The target is a YopX family protein from Clostridium: MDKKIRIIIRDKYREKEVFTFIFNMERIVLGNANWHYPDGRRYEIVSIDRDTGLKDIEGNPIFENDILFSDQFVKPVVVTYCDELGMWTDNTYTEELYKSIHKFKLKIIGNKFENGDLLK

The starting design is a 70-residue minibinder: SNRNYSEREKEVARDVFGEFLEDFIKGISDDIMKIIAHMYKSVMGELDPEILKGFGADDETAKRVLALLQ

This is the structural model for those sequences.
């Protein structure tokens, strides 16, 4: 399967307005991901999300910064990459994300930038 | 491969990725240039010499960008 990148763009003057673009890309070297705009531009990139290569319990592709949840969880969690262990996980545990998905039957309910209210 | 983007989403992509194309003409590396051109074409459905000249490319630059997408 081709790896994808998800780019999330925010309207700086209407900060709740967020736009998502998904591209089929091979591995990309983005350096520090410092895509600077001159001051005064309306839109900004707020996230560049990697395809984890994993799917949620419903078969949907999981991206970095997706919010996962199920009836077996107390609170939603955020998909994150653990550099120290070299693996995908969530923002509360060091367990590999693949194991958590199957153990708790997790599904995507949003992402950190479009649905940040879900994390309260 | 082609996703259907709304007219609003295309407007946003033209502004953001079009601005990246304009900045690329100022000396961004071939790797970044290829990525930005790919993103623009994926959303807008086309990228050709007239579009590139609209962002400030000369003929040589337009040929180079299109060659990178081959």
């Amino acid at each position: 399967m081709d790896k994808k990148i998800r780019i999330i763009i925010r309207d700086k003057y209407r900060e709740k307005e967020v736009f998502t673009f998904i591209f089929n890309m091979e591995r990309i070297v983005l350096g520090n991901a410092n895509w600077h705009y001159p001051d005064g531009r309306r839109y900004e990139i707020v996230s560049i999300d990697r395809d984890t290569g994993l799917k949620d319990i419903e078969g949907n592709p999981i991206f970095e910064n997706d919010i996962l949840f199920s009836d077996q969880f107390v609170k939603p969690v955020v998909v994150t990459y653990c550099d120290e262990l070299g693996m995908w996980t969530d923002n509360t545990y060091t367990e590999e994300l693949y194991k958590s998905i199957h153990k708790f039957k997790l599904k995507i309910i949003g992402n950190k930038f479009e649905n940040g209210d879900l994390l309260k | 491969s082609n996703r259907n983007y709304s007219e609003r989403e295309k407007e946003v992509a033209r502004d953001v990725f079009g601005e990246f194309l304009e900045d690329f003409i100022k000396g961004i590396s071939d790797d970044i240039m290829k990525i930005i051109a790919h993103m623009y074409k994926s959303v807008m459905g086309e990228l050709d010499p007239e579009i590139l000249k609209g962002f400030g490319a000369d003929d040589e630059t337009a040929k180079r960008v299109l060659a990178l997408l081959q």

The site spans the target's strands and neighbouring loops, where Ile9, Phe19, Phe21, Phe23, Trp35 and Tyr43 form a largely nonpolar surface alongside charged Glu17 and Arg41. Two binder helices lie against it. All structures and outcomes here are computed predictions, plausible but untested. Each variant makes its substitutions in the binder, starting from the best design so far.

## Positions 9 and 38

Glu9Gln/His38Ile: the predicted hold on the target is tighter. Gln9 still rests against target Phe21 and adds a hydrogen bond to the backbone of target Thr20. Ile38 gives up the histidine's bond to the backbone of target Asn24 and only grazes Met25. Neither substitution can be credited separately, and both are carried forward.

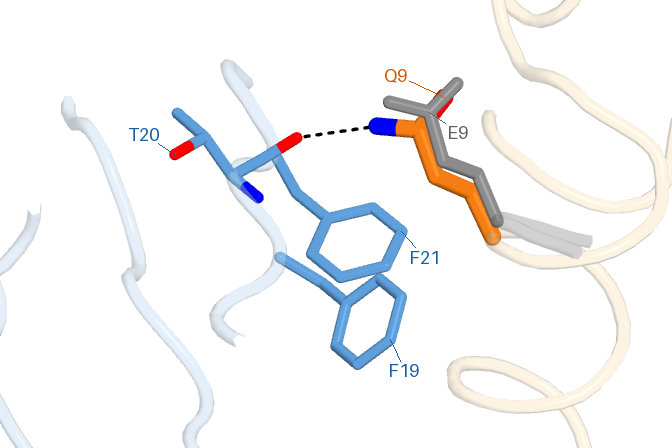
Glu9Gln beside target Phe19, Thr20 and Phe21, with the old side chain gray, the new one orange and target residues blue. Dashes in these pictures mark polar contacts in a single prediction; the text follows the consensus of the predictions, so the two can differ.

## Positions 19 and 20

The Glu19Arg/Phe20Glu variant is expected to bind less tightly than the best design so far. Arg19 turns a salt bridge with target Arg41 into a meeting of like charges. Glu20 forms its own bridge to that arginine but loses the phenylalanine's contact with target Ile45. Repulsion and lost packing probably outweigh the new pairing.

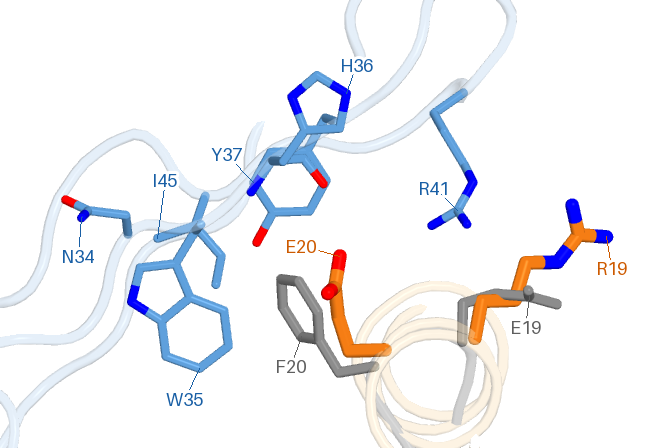
Glu19Arg/Phe20Glu near target Trp35, Tyr37, Arg41 and Ile45.

## Positions 8, 12 and 19

With Arg8Leu/Val12Tyr/Glu19Asp, modelled binding gets much worse. The variant has no reliable placement, so only the old contacts offer clues. Leucine cannot reproduce Arg8's salt bridges to target Asp11 and Glu17, and tyrosine may be too large for Val12's place among the target's aromatic rings.

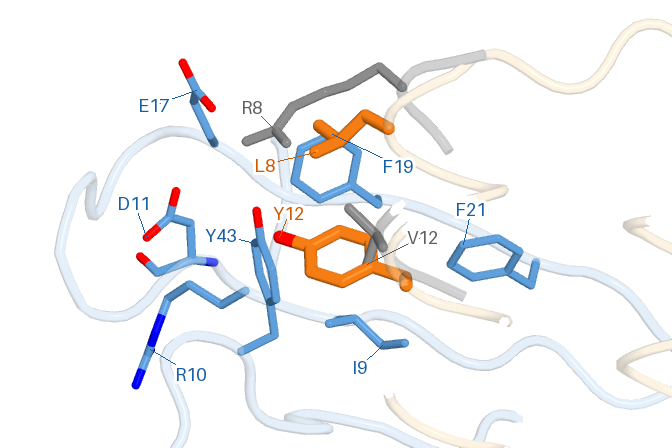
Arg8Leu/Val12Tyr laid onto the earlier pose, near target Asp11, Glu17, Phe19 and Tyr43.

## Positions 9, 12, 19 and 42

Gln9Tyr/Val12Lys/Glu19Asp/Ser42Met: the computed hold is far looser. The new contacts are uncertain, but Lys12 would bring a charge among target Ile9, Phe19, Phe21 and Tyr43, where shedding its water is probably costly. The shorter Asp19 might also reach target Arg41 less easily.

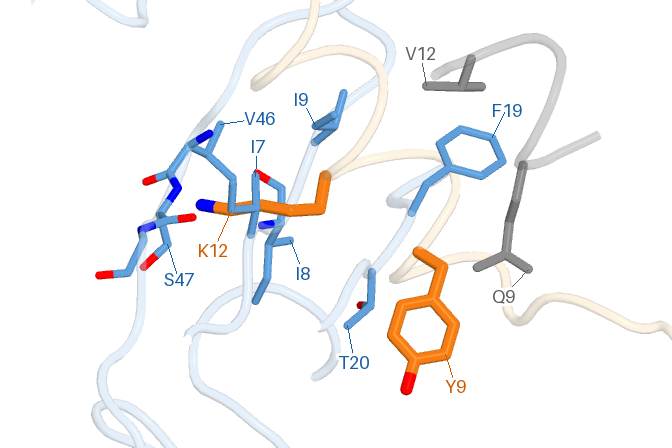
Gln9Tyr/Val12Lys superimposed on the earlier pose, near target Ile9, Phe19 and Thr20.

## Positions 12, 15, 16 and 17

The Val12Leu/Asp15Leu/Val16Gln/Phe17Tyr variant is predicted to bind far less tightly, with no dependable arrangement on the target. Binder Val12, Val16 and Phe17 all meet target Ile9 before substitution. Adding bulk and polar groups to this hydrophobic cluster plausibly disrupts it.

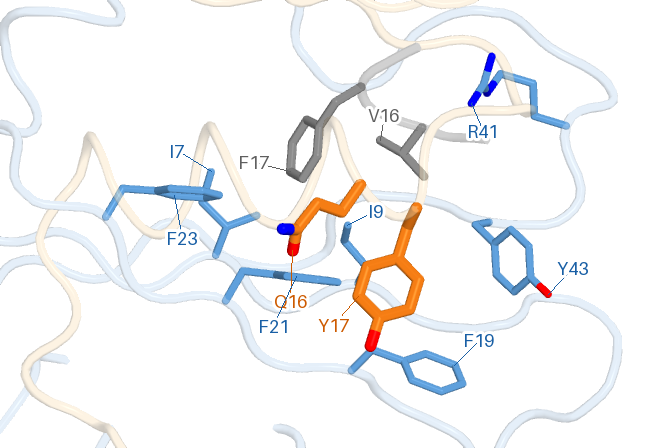
Val16Gln/Phe17Tyr laid onto the earlier pose, beside target Ile7, Ile9, Phe23 and Tyr43.

## Positions 20 and 42

When it comes to Phe20Leu/Ser42Thr, predicted binding stays about where it was. Leu20 keeps target Trp35 and Tyr37 as partners and loses Ile45, while its backbone gains a hydrogen bond to Tyr37. Thr42 touches target Phe23 as serine does. These modest changes appear tolerated but are not kept.

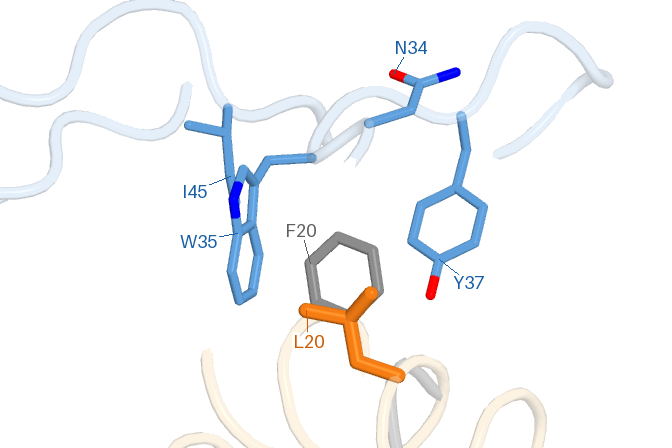
Phe20Leu beside target Trp35, Tyr37 and Ile45.

## Positions 5 and 12

Tyr5Phe/Val12Phe: the modelled hold is much looser, and the binder's placement is unresolved. Tyr5 hydrogen-bonds to the backbone of target Ile22, a link that removing the hydroxyl may break. Phe12 is nonpolar like valine, but could crowd target Phe19, Phe21 and Tyr43.

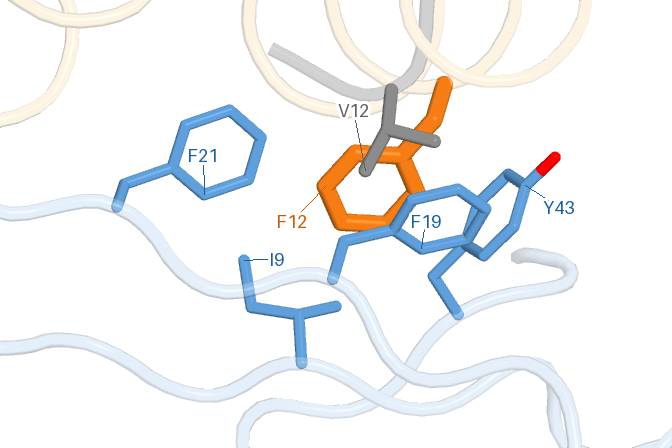
Val12Phe among target Ile9, Phe19, Phe21 and Tyr43.

## Positions 16 and 36

The Val16Leu/Ile36Phe variant is expected to bind more tightly than the best design so far. Phe36 retains the contact with target Trp35 and also reaches Ile7 and Ile45. Leu16 stays against target Ile9 and Tyr43 but leaves Ile45, and binder Val12 and Phe17 lose some packing. The new ring's wider hydrophobic reach may more than compensate. Both substitutions are kept.

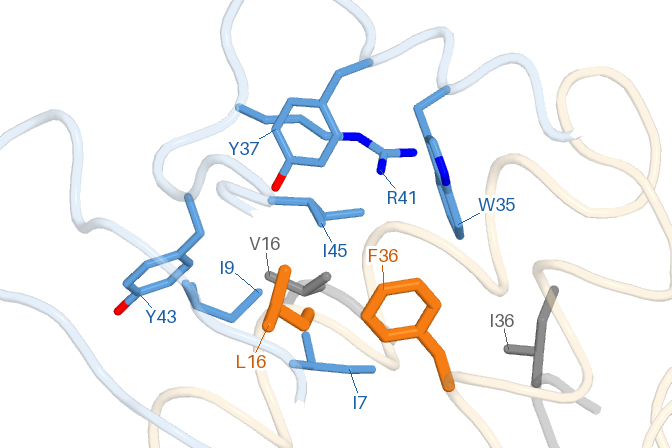
Val16Leu/Ile36Phe with target Ile7, Ile9, Trp35, Tyr43 and Ile45.

## Positions 1, 8, 9 and 15

With Ser1Asn/Arg8Tyr/Gln9Ala/Asp15Phe, computed binding gets far worse. No trustworthy complex emerges, perhaps because several polar links are disturbed together: binder Arg8, Gln9 and Asp15 previously engage target Glu17, the Thr20 backbone and Tyr43, respectively. Binder Ser1 has no steady contact to lose.

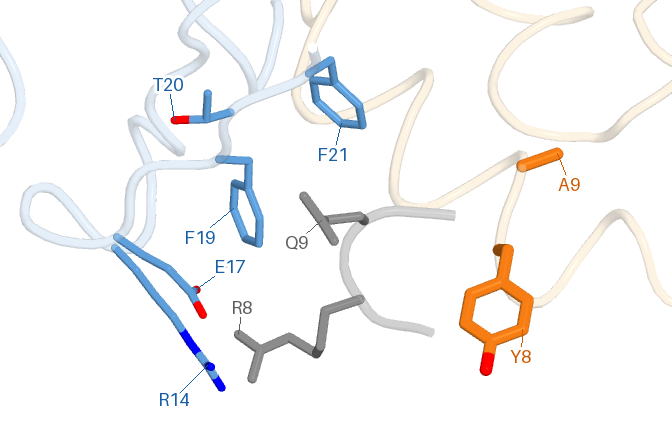
Arg8Tyr/Gln9Ala overlaid on the earlier pose, near target Glu17, Phe19 and Thr20.

## Positions 8, 9, 20 and 23

Arg8Val/Gln9Trp/Phe20Glu/Asp23Glu: the predicted hold is far looser. The new geometry is uncertain, but Val8 cannot pair with target Glu17, and Glu20 puts a charge where a ring lay against target Tyr37 and Ile45. Either could contribute.

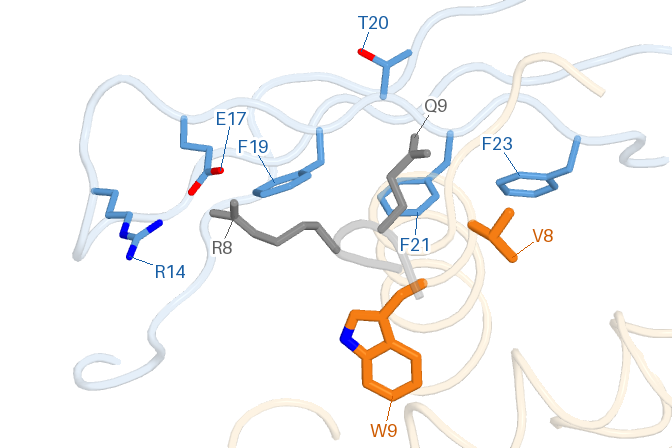
Arg8Val/Gln9Trp laid onto the earlier pose, near target Glu17, Phe19 and Phe21.

## Positions 9, 16 and 39

The Gln9Met/Leu16Met/Met39Tyr variant is expected to bind much less tightly and cannot be placed reliably. Flexible binder Met39 fits against target Phe21 and Phe23, where a rigid tyrosine ring may not. Gln9's hydrogen bond and Leu16's packing on the target are also at risk.

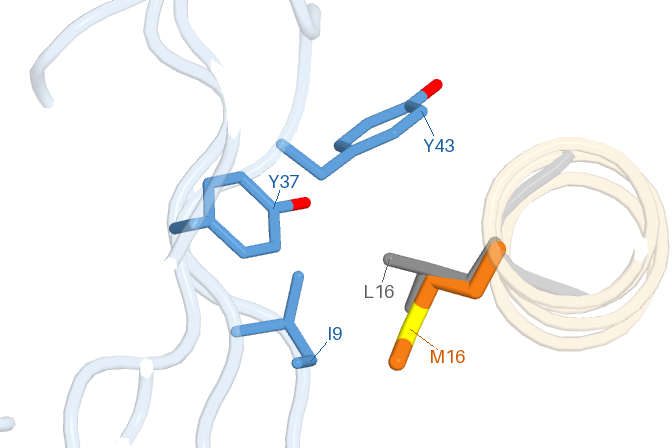
Leu16Met superimposed on the earlier pose, beside target Ile9, Tyr37 and Tyr43.

## Positions 15 and 39

For Asp15Ala/Met39Ser, modelled binding gets much worse, leaving no convincing arrangement. Alanine lacks the carboxylate with which Asp15 can bond to target Tyr43, and serine is probably too short and polar to replace methionine against target Phe21 and Phe23.

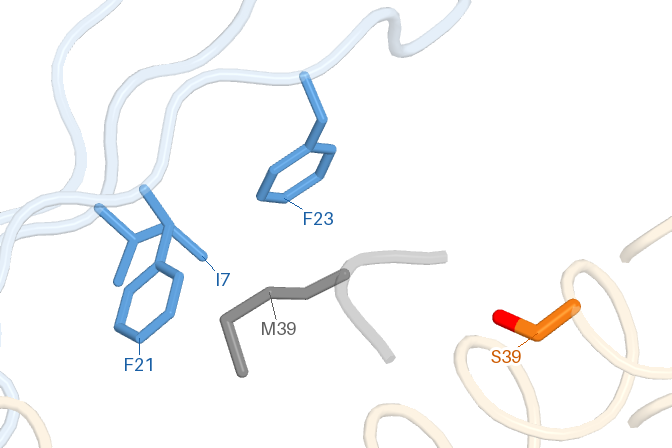
Met39Ser laid onto the earlier pose, beside target Ile7, Phe21 and Phe23.

## Positions 9, 16 and 32

Gln9Glu/Leu16Val/Ile32Leu: the computed hold is tighter. Two starting residues return: Glu9 forfeits the bond to target Thr20, while Val16 still meets target Ile9 and Tyr43. Leu32 maintains contact with target Trp35, which binder Phe36 leaves, and binder Asp23 gains target Pro38. These shifts do not clearly explain the gain. All three substitutions are carried forward.

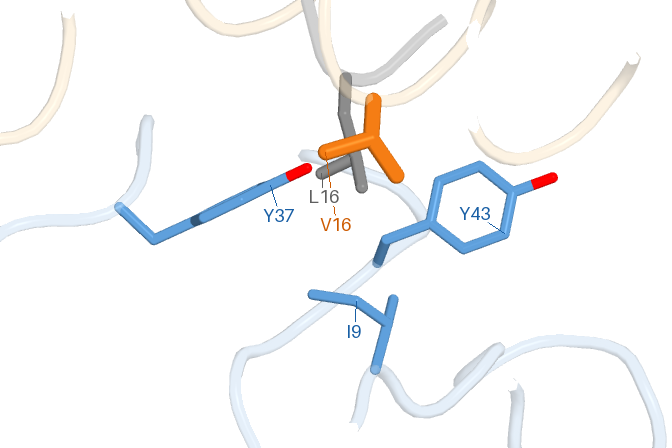
Leu16Val beside target Ile9, Tyr37 and Tyr43.

## Positions 19, 30 and 36

The Glu19Leu/Asp30Glu/Phe36Leu variant is predicted to bind less tightly than the best design so far. Leu19 loses hydrogen bonds to target Tyr37 and the Arg42 backbone, although its own backbone bonds to Arg41. Leu36 keeps target Ile45 but no longer reaches Ile7 or Ile9. Both losses probably matter more than Asp30's faint contact with target His36.

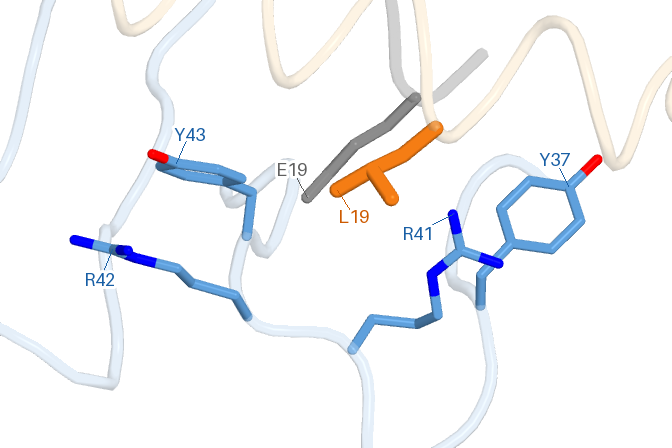
Glu19Leu near target Tyr37, Arg41, Arg42 and Tyr43.

## Positions 18, 25, 31 and 33

With Gly18Ala/Ile25Asn/Asp31Ile/Met33Ser, predicted binding gets better. None of the replaced residues steadily touches the target, and among the new ones only Ile31 brushes it, at target Met25, Ile28, Val29 and Leu30. Elsewhere, binder Glu19 gains a bond to the target's Tyr43 backbone, and binder Phe36 and Met39 reach target Tyr37 and Ile9, respectively. The benefit may be indirect, perhaps including helix stabilization by alanine. All four are kept.

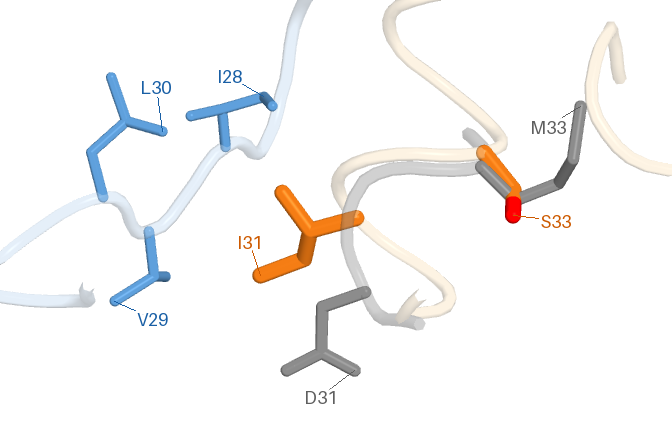
Asp31Ile/Met33Ser with target Ile28, Val29 and Leu30.

## Positions 8, 23 and 42

Arg8Lys/Asp23Tyr/Ser42Leu: the modelled hold is far looser. Lys8 preserves the positive charge yet loses the salt bridge to target Glu17, sitting near target Arg14 and Arg42. Tyr23 exchanges a salt bridge with target Arg41 for a hydrogen bond and packing. Leu42 still touches target Phe23, but binder Lys34 and Ile38 leave target Met25. The lost charge pairs are a plausible cause.

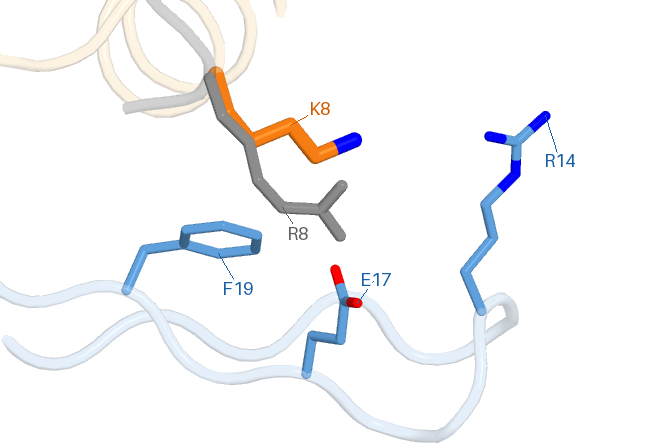
Arg8Lys near target Arg14, Glu17 and Phe19.

## Positions 8, 9, 22 and 36

The Arg8Met/Glu9Leu/Glu22Asn/Phe36Tyr variant is expected to bind far less tightly, and its placement is uncertain. Neutral Met8 and Asn22 cannot sustain the salt bridges to target Glu17 and Arg41, respectively. Tyr36 also adds a hydroxyl that may sit poorly beside target Ile45.

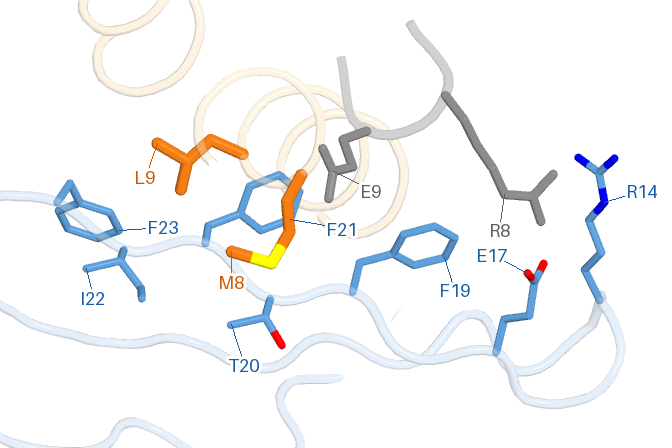
Arg8Met/Glu9Leu overlaid on the earlier pose, near target Arg14, Glu17, Phe19 and Phe21.

## What the target favors

The best design overall carries Gly18Ala/Ile25Asn/Asp31Ile/Ile32Leu/Met33Ser/Ile36Phe/His38Ile and is predicted to bind far better than the start, through a confidently modelled interface: SNRNYSEREKEVARDVFAEFLEDFNKGISDILSKIFAIMYKSVMGELDPEILKGFGADDETAKRVLALLQ

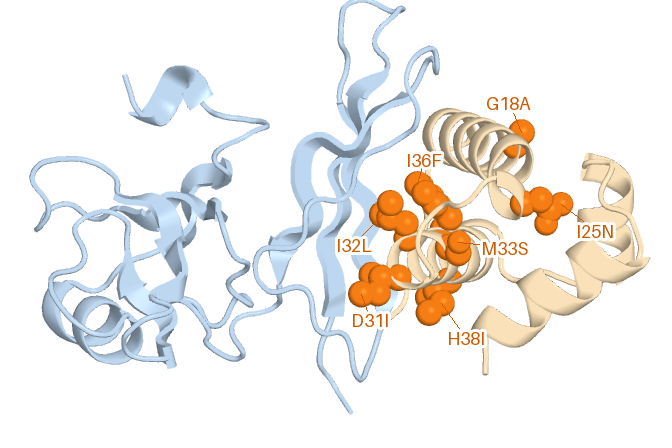
The whole final complex, with the target pale blue, the binder pale orange and side chains that differ from the start as orange spheres.

The predictions favor a closely fitted hydrophobic centre, although no variant isolates a single substitution. On the binder's first helix, compact Val12 and Val16 suit the surface formed by target Ile9, Phe19, Phe21 and Tyr43. The second helix supplies larger nonpolar groups: Leu32 for target Trp35, Phe36 for target Tyr37 and Ile45, and flexible Met39 for target Phe21 and Phe23.

Around this centre, they favor complementary polar groups: binder Arg8 opposite target Glu17, binder Tyr5 and Asp15 bonding to the target's Ile22 backbone and Tyr43, and acidic binder residues at 19, 22 and 23 around target Arg41. Binder position 9 accepts glutamate or glutamine, 16 valine or leucine, and 20 phenylalanine or leucine.

The changes to avoid are those that repeatedly accompany weaker predicted binding: enlarging binder Val12, replacing Arg8, Glu19 or Met39, and putting a negative charge at position 20.